# Side-chain replacements in an antibody Fv against a DUF86 protein

The target is a DUF86 domain-containing protein from the Bacteroidota/Chlorobiota group.

Target sequence: MSKRKPDVYLQDILESIKHIQTFLDGVSENEFYKNVEKQDAVLRRLEIIGEAVKHLPEEIRENHPDIPWRQIAGIRDIIIHEYFGVTLEMIWVVTTEDILDLKTKVEELIKSNH

Starting Fv, with heavy (HC) and light (LC) chains each numbered sequentially: VH: QVQLVQSGAEVKKPGESVKVSCKASGYNFEYSSVHWVRQAPGQGLEWMGWIIAFLERTQYNEKFKGRVTITADKSTSTAYMELSSLRSEDTAVYYCARGGGGFGYWGQGTTVTVSS VL: DIQMTQSPSSLSASVGDRVTITCKASQNIYDELAWYQQKPGKAPKLLISSASSLQSGVPSRFSGSGSGTDFTLTISSLQPEDFATYFCQQDSLSSSTFGQGTKVEIK

Predicted complex (target, then binder):
């Protein structure tokens, strides 16, 4: 089987971010803490993002040290271990702040990789 | 059992800095927010900022712009608040608290006295 | 910046009285409102989160209500241990603001 190109993983990241933004549109912080369906939908997309980040070439991560790649990739492992009551604040910060920075950088990378 | 234990009282002069520690136990320290709140004598509560250690992410009250620094050491489960360029108005009790659906757990408070 | 205004700033009441404290936010904060009790020389104690959710171990005589900008803490039958100062808080990771406090004193 051929090795997946970085562009495929970048598209997976971008698409998952767009889904998270849709899921959280009009959602307050407290509503997110109470809404299990929104929590599950967001966590599934974060899992996809974390897996895709792990497959990016190391040079992409090295060239963008301002992005918290290790923490984003590590979200998948935290989700598996079920820290729900403790980790909802962290998920909220990641999905409302870090993901926006990641989206911008991924869009830039896609444009420059043609 | 969740517990937050703060460093002892401090006496400082104007223009100095103070660094208060808050050691957490009984929960996964790095995944929850730690907030800092102060209370001047006879006054109300004033939020200063928070940190989530895993994310290395902080948020600060704009009032303290450039004077407050909140850090954490994951290996010791300890958060720190440093306030610089102290003034007499900074005389207060400084609390740490765990966030997440209100501040349900508080440190015992650290009295900082700034006098000339 | 969100301002939280409590009313009254102080009140005198007797054991058994119904006490009502109000908190007004300068803009919509949804249900992101907490209530705390503080006794002299002690850290604040969380009573209510999310405007109306009673914290575990807090007596049922405490209740919270409201949303948007107007919030109320009610003590249905005041007890001797309830003489304290009460604070509301806009409870958000983006910003947090406490009300100035309401002192409840014995009459």

All structures and binding changes here are computational predictions, not experimental observations.

## Round 1: HC F54L

The starting Fv is our first template. HC Phe54, in CDR-H2, lies against target Gln71, Ile78 and Met90. Leucine here ranks worse and is not kept. It still reaches Ile78 and Met90 but not Gln71, and HC Tyr31 loses its contact with Met90. The smaller side chain probably covers too little of this patch.

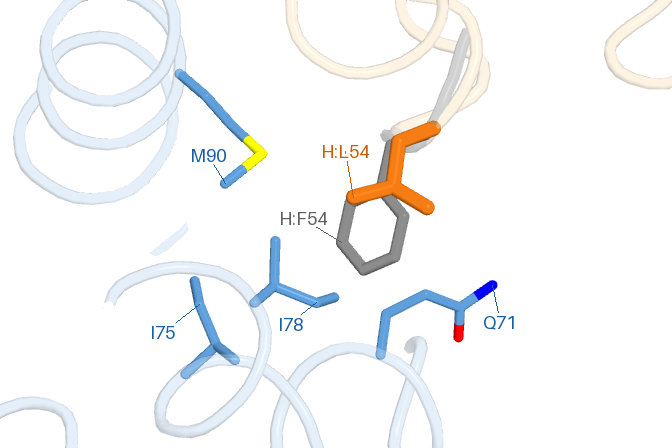
HC F54L beside target Gln71, Ile78 and Met90, with the old side chain gray, the new one orange and target residues blue. In every panel, a dashed line is a polar contact in that particular model; the text counts only contacts that most of the models share.

## Round 2: LC E32Q

LC Glu32, in CDR-L1, touches target Asn30 and sits near another acid, target Glu29. Its replacement by glutamine is predicted to be neutral, so the template stands. The amide keeps the Asn30 contact and removes the like-charge pairing, which apparently costs little.

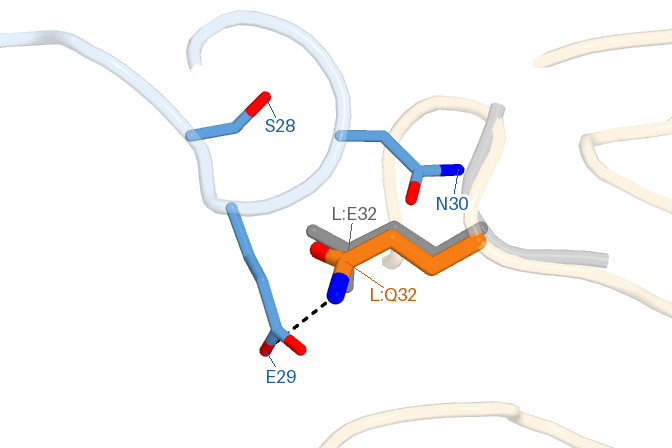
LC E32Q with target Ser28, Glu29 and Asn30.

## Round 3: HC S33H, HC G99R and LC E32N

HC Ser33, in CDR-H1, hydrogen-bonds to target Glu89 through both backbone and hydroxyl. HC Gly99, in CDR-H3, grazes the same glutamate, while LC Glu32 rests on target Asn30.

The calculation disfavors the combination, and it is dropped. HC Arg99 forms salt bridges with target Glu29 and Glu89 and a hydrogen bond to target Tyr33, and LC Asn32 stays against Asn30. HC His33, however, only leans on Glu89. Losing the serine's bonds may outweigh the gains, though the three effects cannot be separated.

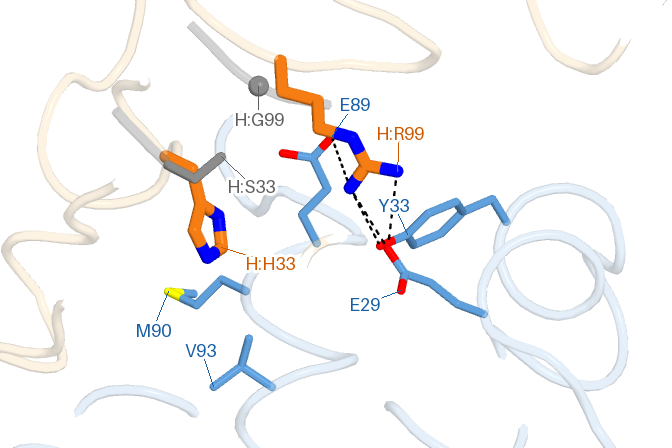
HC G99R and S33H near target Glu29, Tyr33, Glu89 and Met90.

## Round 4: HC L55F

HC Leu55, in CDR-H2, nestles against target Met90, Val93 and Val94. Phenylalanine is predicted to be strongly deleterious, and leucine stays. The complex cannot be placed reliably, leaving no new contacts to inspect. A rigid ring may simply be too large for this hydrophobic stretch of helix.

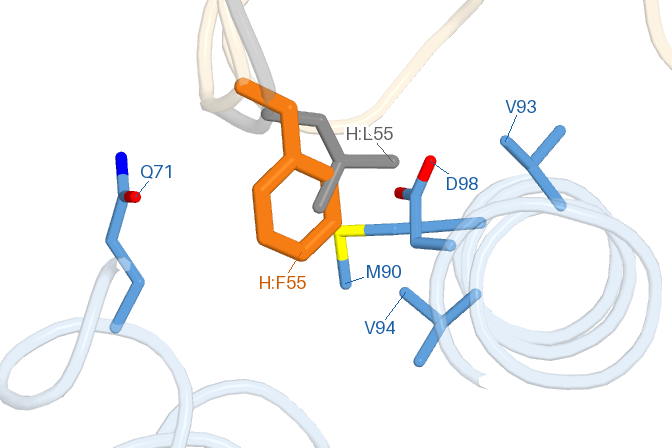
HC L55F with target Met90, Val93 and Val94.

## Round 5: LC E32D

This replacement shortens LC Glu32, the acid lying on target Asn30 near Glu29. The ranking hardly moves, and the template keeps glutamate. Aspartate hydrogen-bonds to the backbone and side chain of Asn30, but such bonds may do little more than replace those made with water.

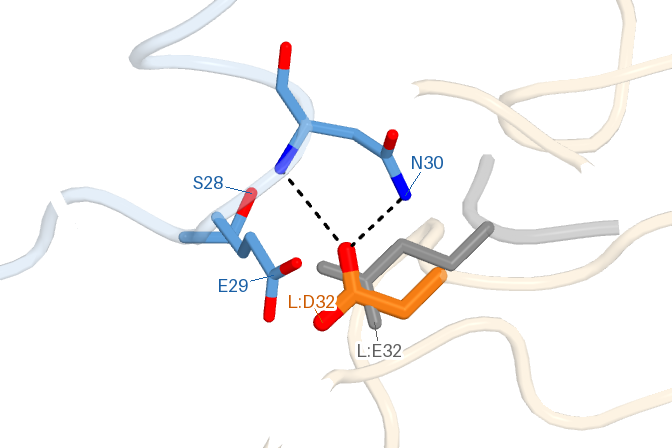
LC E32D next to target Glu29 and Asn30.

## Round 6: HC F54Y, HC G100L and LC Y30N

HC Phe54 covers target Gln71, Ile78 and Met90. HC Gly100, in CDR-H3, offers a backbone hydrogen bond to target Glu89, and LC Tyr30, in CDR-L1, rests on target Ser28.

The modelled interface improves, and all three replacements enter the template. HC Tyr54 preserves the ring's packing and adds a hydrogen bond to the Gln71 backbone. HC Leu100 keeps its backbone bond while packing against target Tyr33, Gly85 and Glu89, whereas LC Asn30 scarcely reaches Ser28. Elsewhere, HC Asn28 gains a hydrogen bond to target Glu82, HC Trp50 leaves target Val93, and LC Glu32 leaves target Asn30. The added heavy-chain contacts plausibly explain the gain, but no single replacement can be credited.

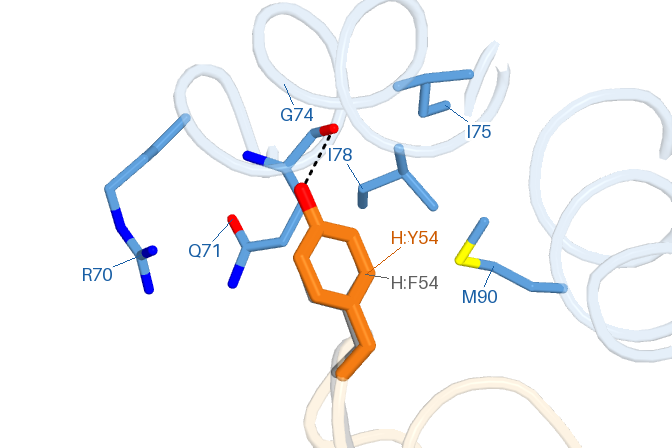
HC F54Y among target Gln71, Gly74, Ile78 and Met90.

## Round 7: HC I52H

In the new template, HC Ile52 of CDR-H2 contacts target Glu89 and Met90. Histidine ranks far worse and is discarded. No dependable binding geometry emerges; perhaps a flat, polar ring cannot fit where the branched aliphatic side chain sits.

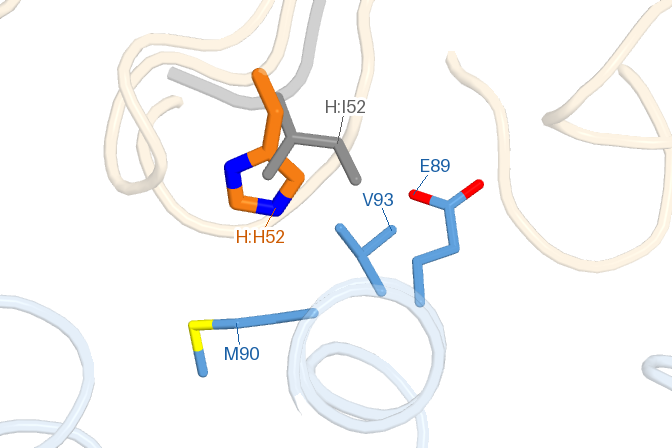
HC I52H with target Glu89, Met90 and Val93.

## Round 8: HC S33L

HC Ser33, with its backbone and hydroxyl bonds to target Glu89, now changes alone. Leucine is predicted to be harmful, so serine remains. The leucine touches Glu89 without either bond, and neighboring contacts reshuffle, with HC Asn28 releasing target Glu82. Nonpolar contact seems a poor substitute for hydrogen bonds to a carboxylate.

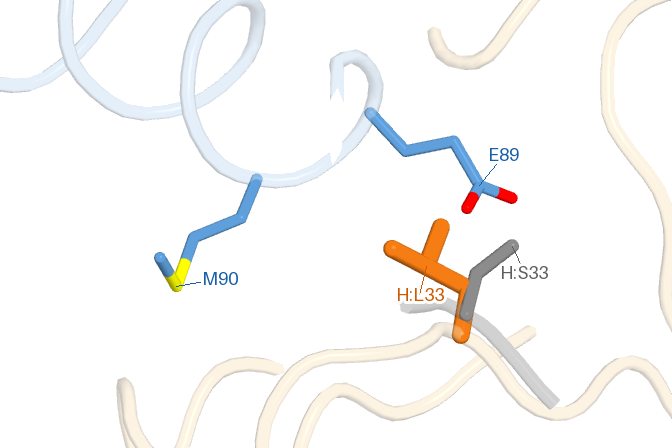
HC S33L beside target Glu89 and Met90.

## Round 9: HC S33Q

Glutamine puts a longer polar side chain in place of the same Glu89-bonded HC serine. It is strongly disfavored by the calculation and is not adopted. There is no trustworthy pose to read, but taken with histidine and leucine, the result suggests that this position needs small size as well as polarity.

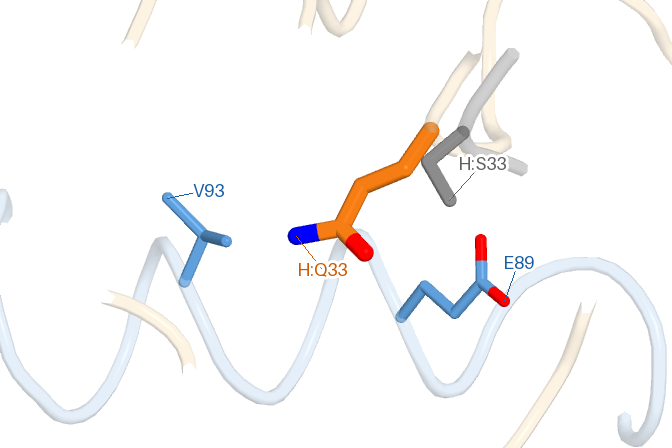
HC S33Q with target Glu89 and Val93.

## Round 10: HC G101M

HC Gly101, in CDR-H3, makes no consistent contact with the target. Methionine is predicted to be beneficial and joins the template. It lies against target Tyr33 and Lys34, while LC Glu32 regains target Asn30 and bonds to the backbone there and at Glu29. The flexible side chain probably fills unused space beside the aromatic ring and the lysine's aliphatic stem.

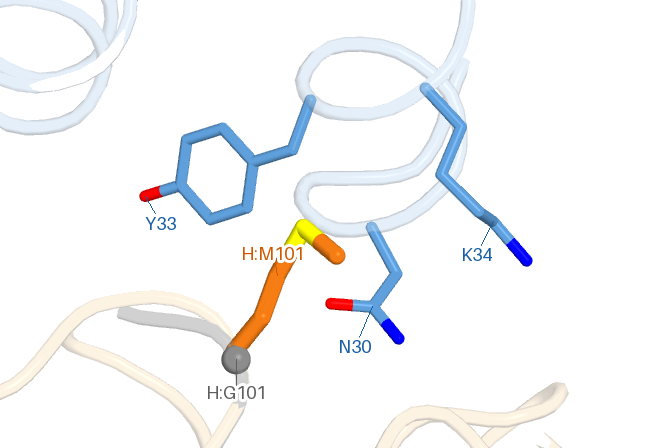
HC G101M near target Asn30, Tyr33 and Lys34.

## Round 11: HC Y31R

HC Tyr31, in CDR-H1, now sits against target Ile78, Glu82 and Thr87. With arginine the modelled interface deteriorates, so tyrosine is retained. The arginine looks well connected, with a salt bridge to Glu82 and hydrogen bonds to target Gly85 and Thr87. Yet HC Asn28, Ser32 and Tyr54 lose their hydrogen bonds to target Glu82, Val86 and Gln71, respectively. It seems to cost its neighbors more than it contributes.

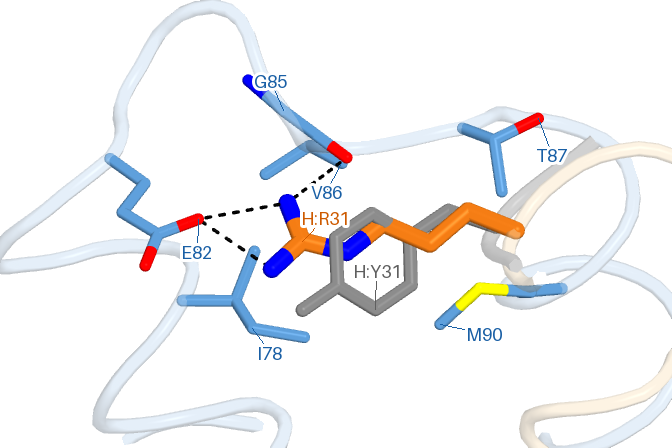
HC Y31R with target Ile78, Glu82, Gly85 and Thr87.

## Round 12: HC L100R, LC D31W and LC S50T

HC Leu100 contacts target Tyr33 and Glu89. LC Asp31, in CDR-L1, hydrogen-bonds to target Asn30 and pairs with target Lys34, and LC Ser50, in CDR-L2, also bonds to that asparagine.

Together the replacements are predicted to be very harmful, and none is kept. The model settles on no reliable arrangement. Exchanging a salt-bridged aspartate for bulky tryptophan is one plausible cause, but either of the other changes could contribute.

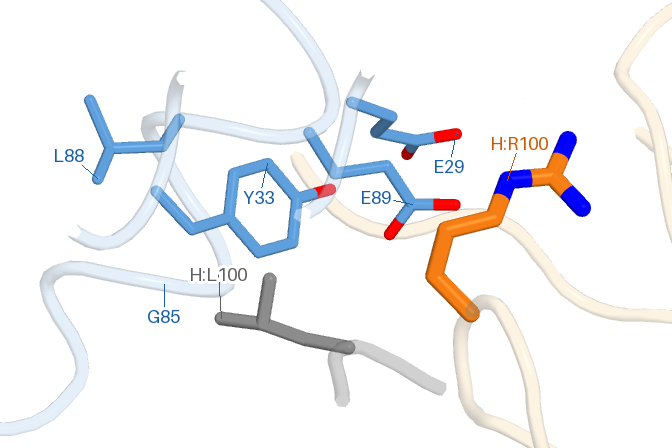
HC L100R among target Glu29, Tyr33, Leu88 and Glu89.

## Round 13: LC S53T

LC Ser53, in CDR-L2, has no stable partner on the target. Threonine is predicted to be harmless but no help, and the template is unchanged. It too stays clear of the target, presumably leaving its extra methyl nothing to act on.

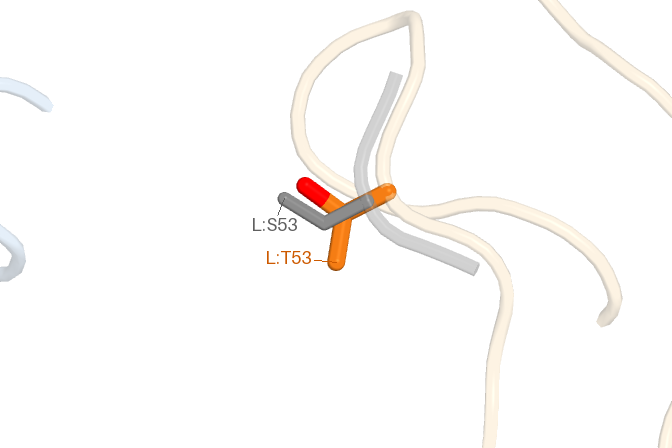
LC S53T, with no target residue near enough to draw.

## Round 14: LC S94K

LC Ser94, in CDR-L3, only brushes target Glu29. Lysine ranks about the same and is not carried forward. It finds no lasting contact, and LC Glu32 loses its bond to the Glu29 backbone. The added charge probably lies too far from that acid to matter.

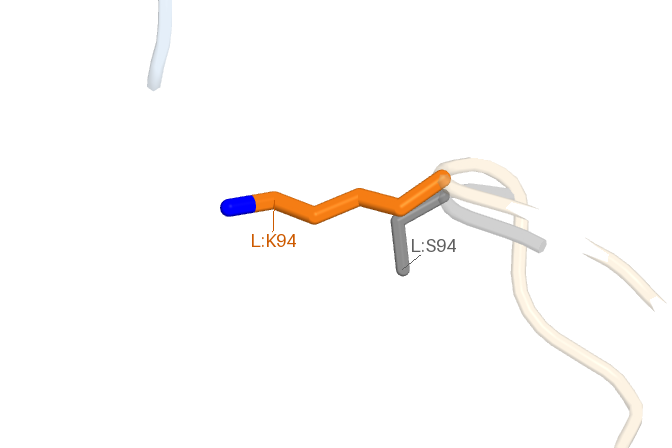
LC S94K, with no target residue within drawing range.

## Round 15: LC D91K

LC Asp91, also in CDR-L3, holds no persistent contact with the target. Reversing its charge is favored by the calculation, and lysine enters the template. It only just reaches target Glu89. Meanwhile LC Ser50 gains a hydrogen bond to target Lys34, and LC Glu32 sheds both its like-charge approach to target Glu29 and its bonds to the target backbone. Direct contacts explain little here; a better electrostatic match near Glu89 is a reasonable guess.

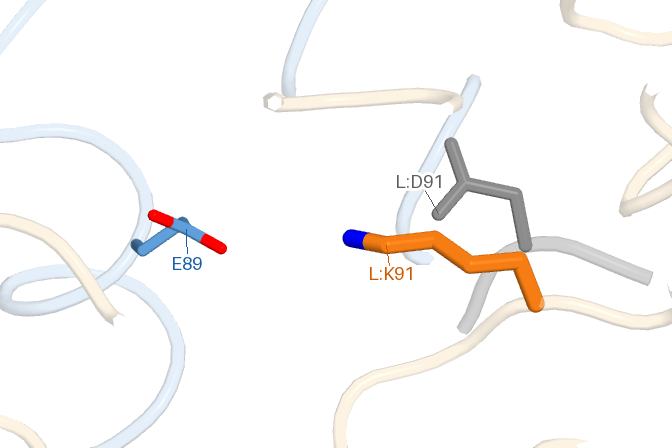
LC D91K with target Glu89.

## The final Fv: HC F54Y, G100L and G101M with LC Y30N and D91K

The best design overall is: VH: QVQLVQSGAEVKKPGESVKVSCKASGYNFEYSSVHWVRQAPGQGLEWMGWIIAYLERTQYNEKFKGRVTITADKSTSTAYMELSSLRSEDTAVYYCARGLMGFGYWGQGTTVTVSS VL: DIQMTQSPSSLSASVGDRVTITCKASQNINDELAWYQQKPGKAPKLLISSASSLQSGVPSRFSGSGSGTDFTLTISSLQPEDFATYFCQQKSLSSSTFGQGTKVEIK

It ranks far better than the starting Fv, and its interface is predicted with confidence.

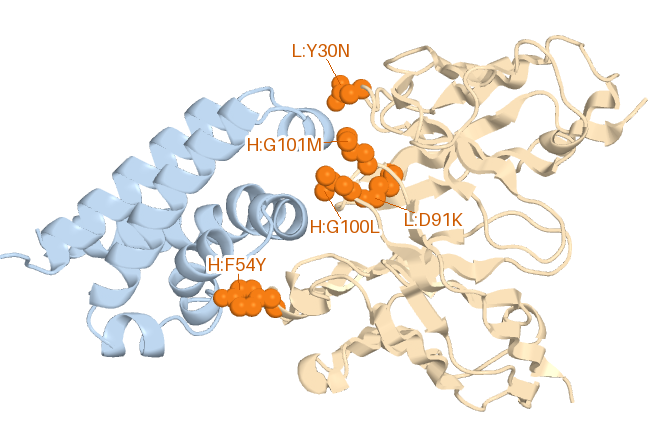
The final complex, with the target pale blue, the binder pale orange and side chains that differ from the start as orange spheres.

## What this target wants

The predictions favor an interface built around target Glu89 and the hydrophobic surface beside it. Glu89 is best served by a small hydrogen-bonding serine at HC 33, with isoleucine at HC 52. An aromatic ring at HC 54 spans target Gln71, Ile78 and Met90, leucine at HC 55 fits Met90, Val93 and Val94, and HC Arg57, never varied, pairs with target Glu97 and Asp98.

Near target Tyr33, the calculation prefers hydrophobic side chains in CDR-H3: methionine at HC 101 and, less certainly, leucine at HC 100. It also prefers lysine to aspartate at LC 91. LC Asp31 holds target Asn30 and Lys34, and LC Leu93 lies on target Glu29 and Glu89, while the single replacements at LC 32, 53 and 94 make little difference.

The predictions argue against enlarging HC 33, putting rings at HC 52 or 55, and giving up the aromatics at HC 31 or 54. They also disfavor new salt bridges that come at the expense of established hydrogen bonds, even on this acidic surface.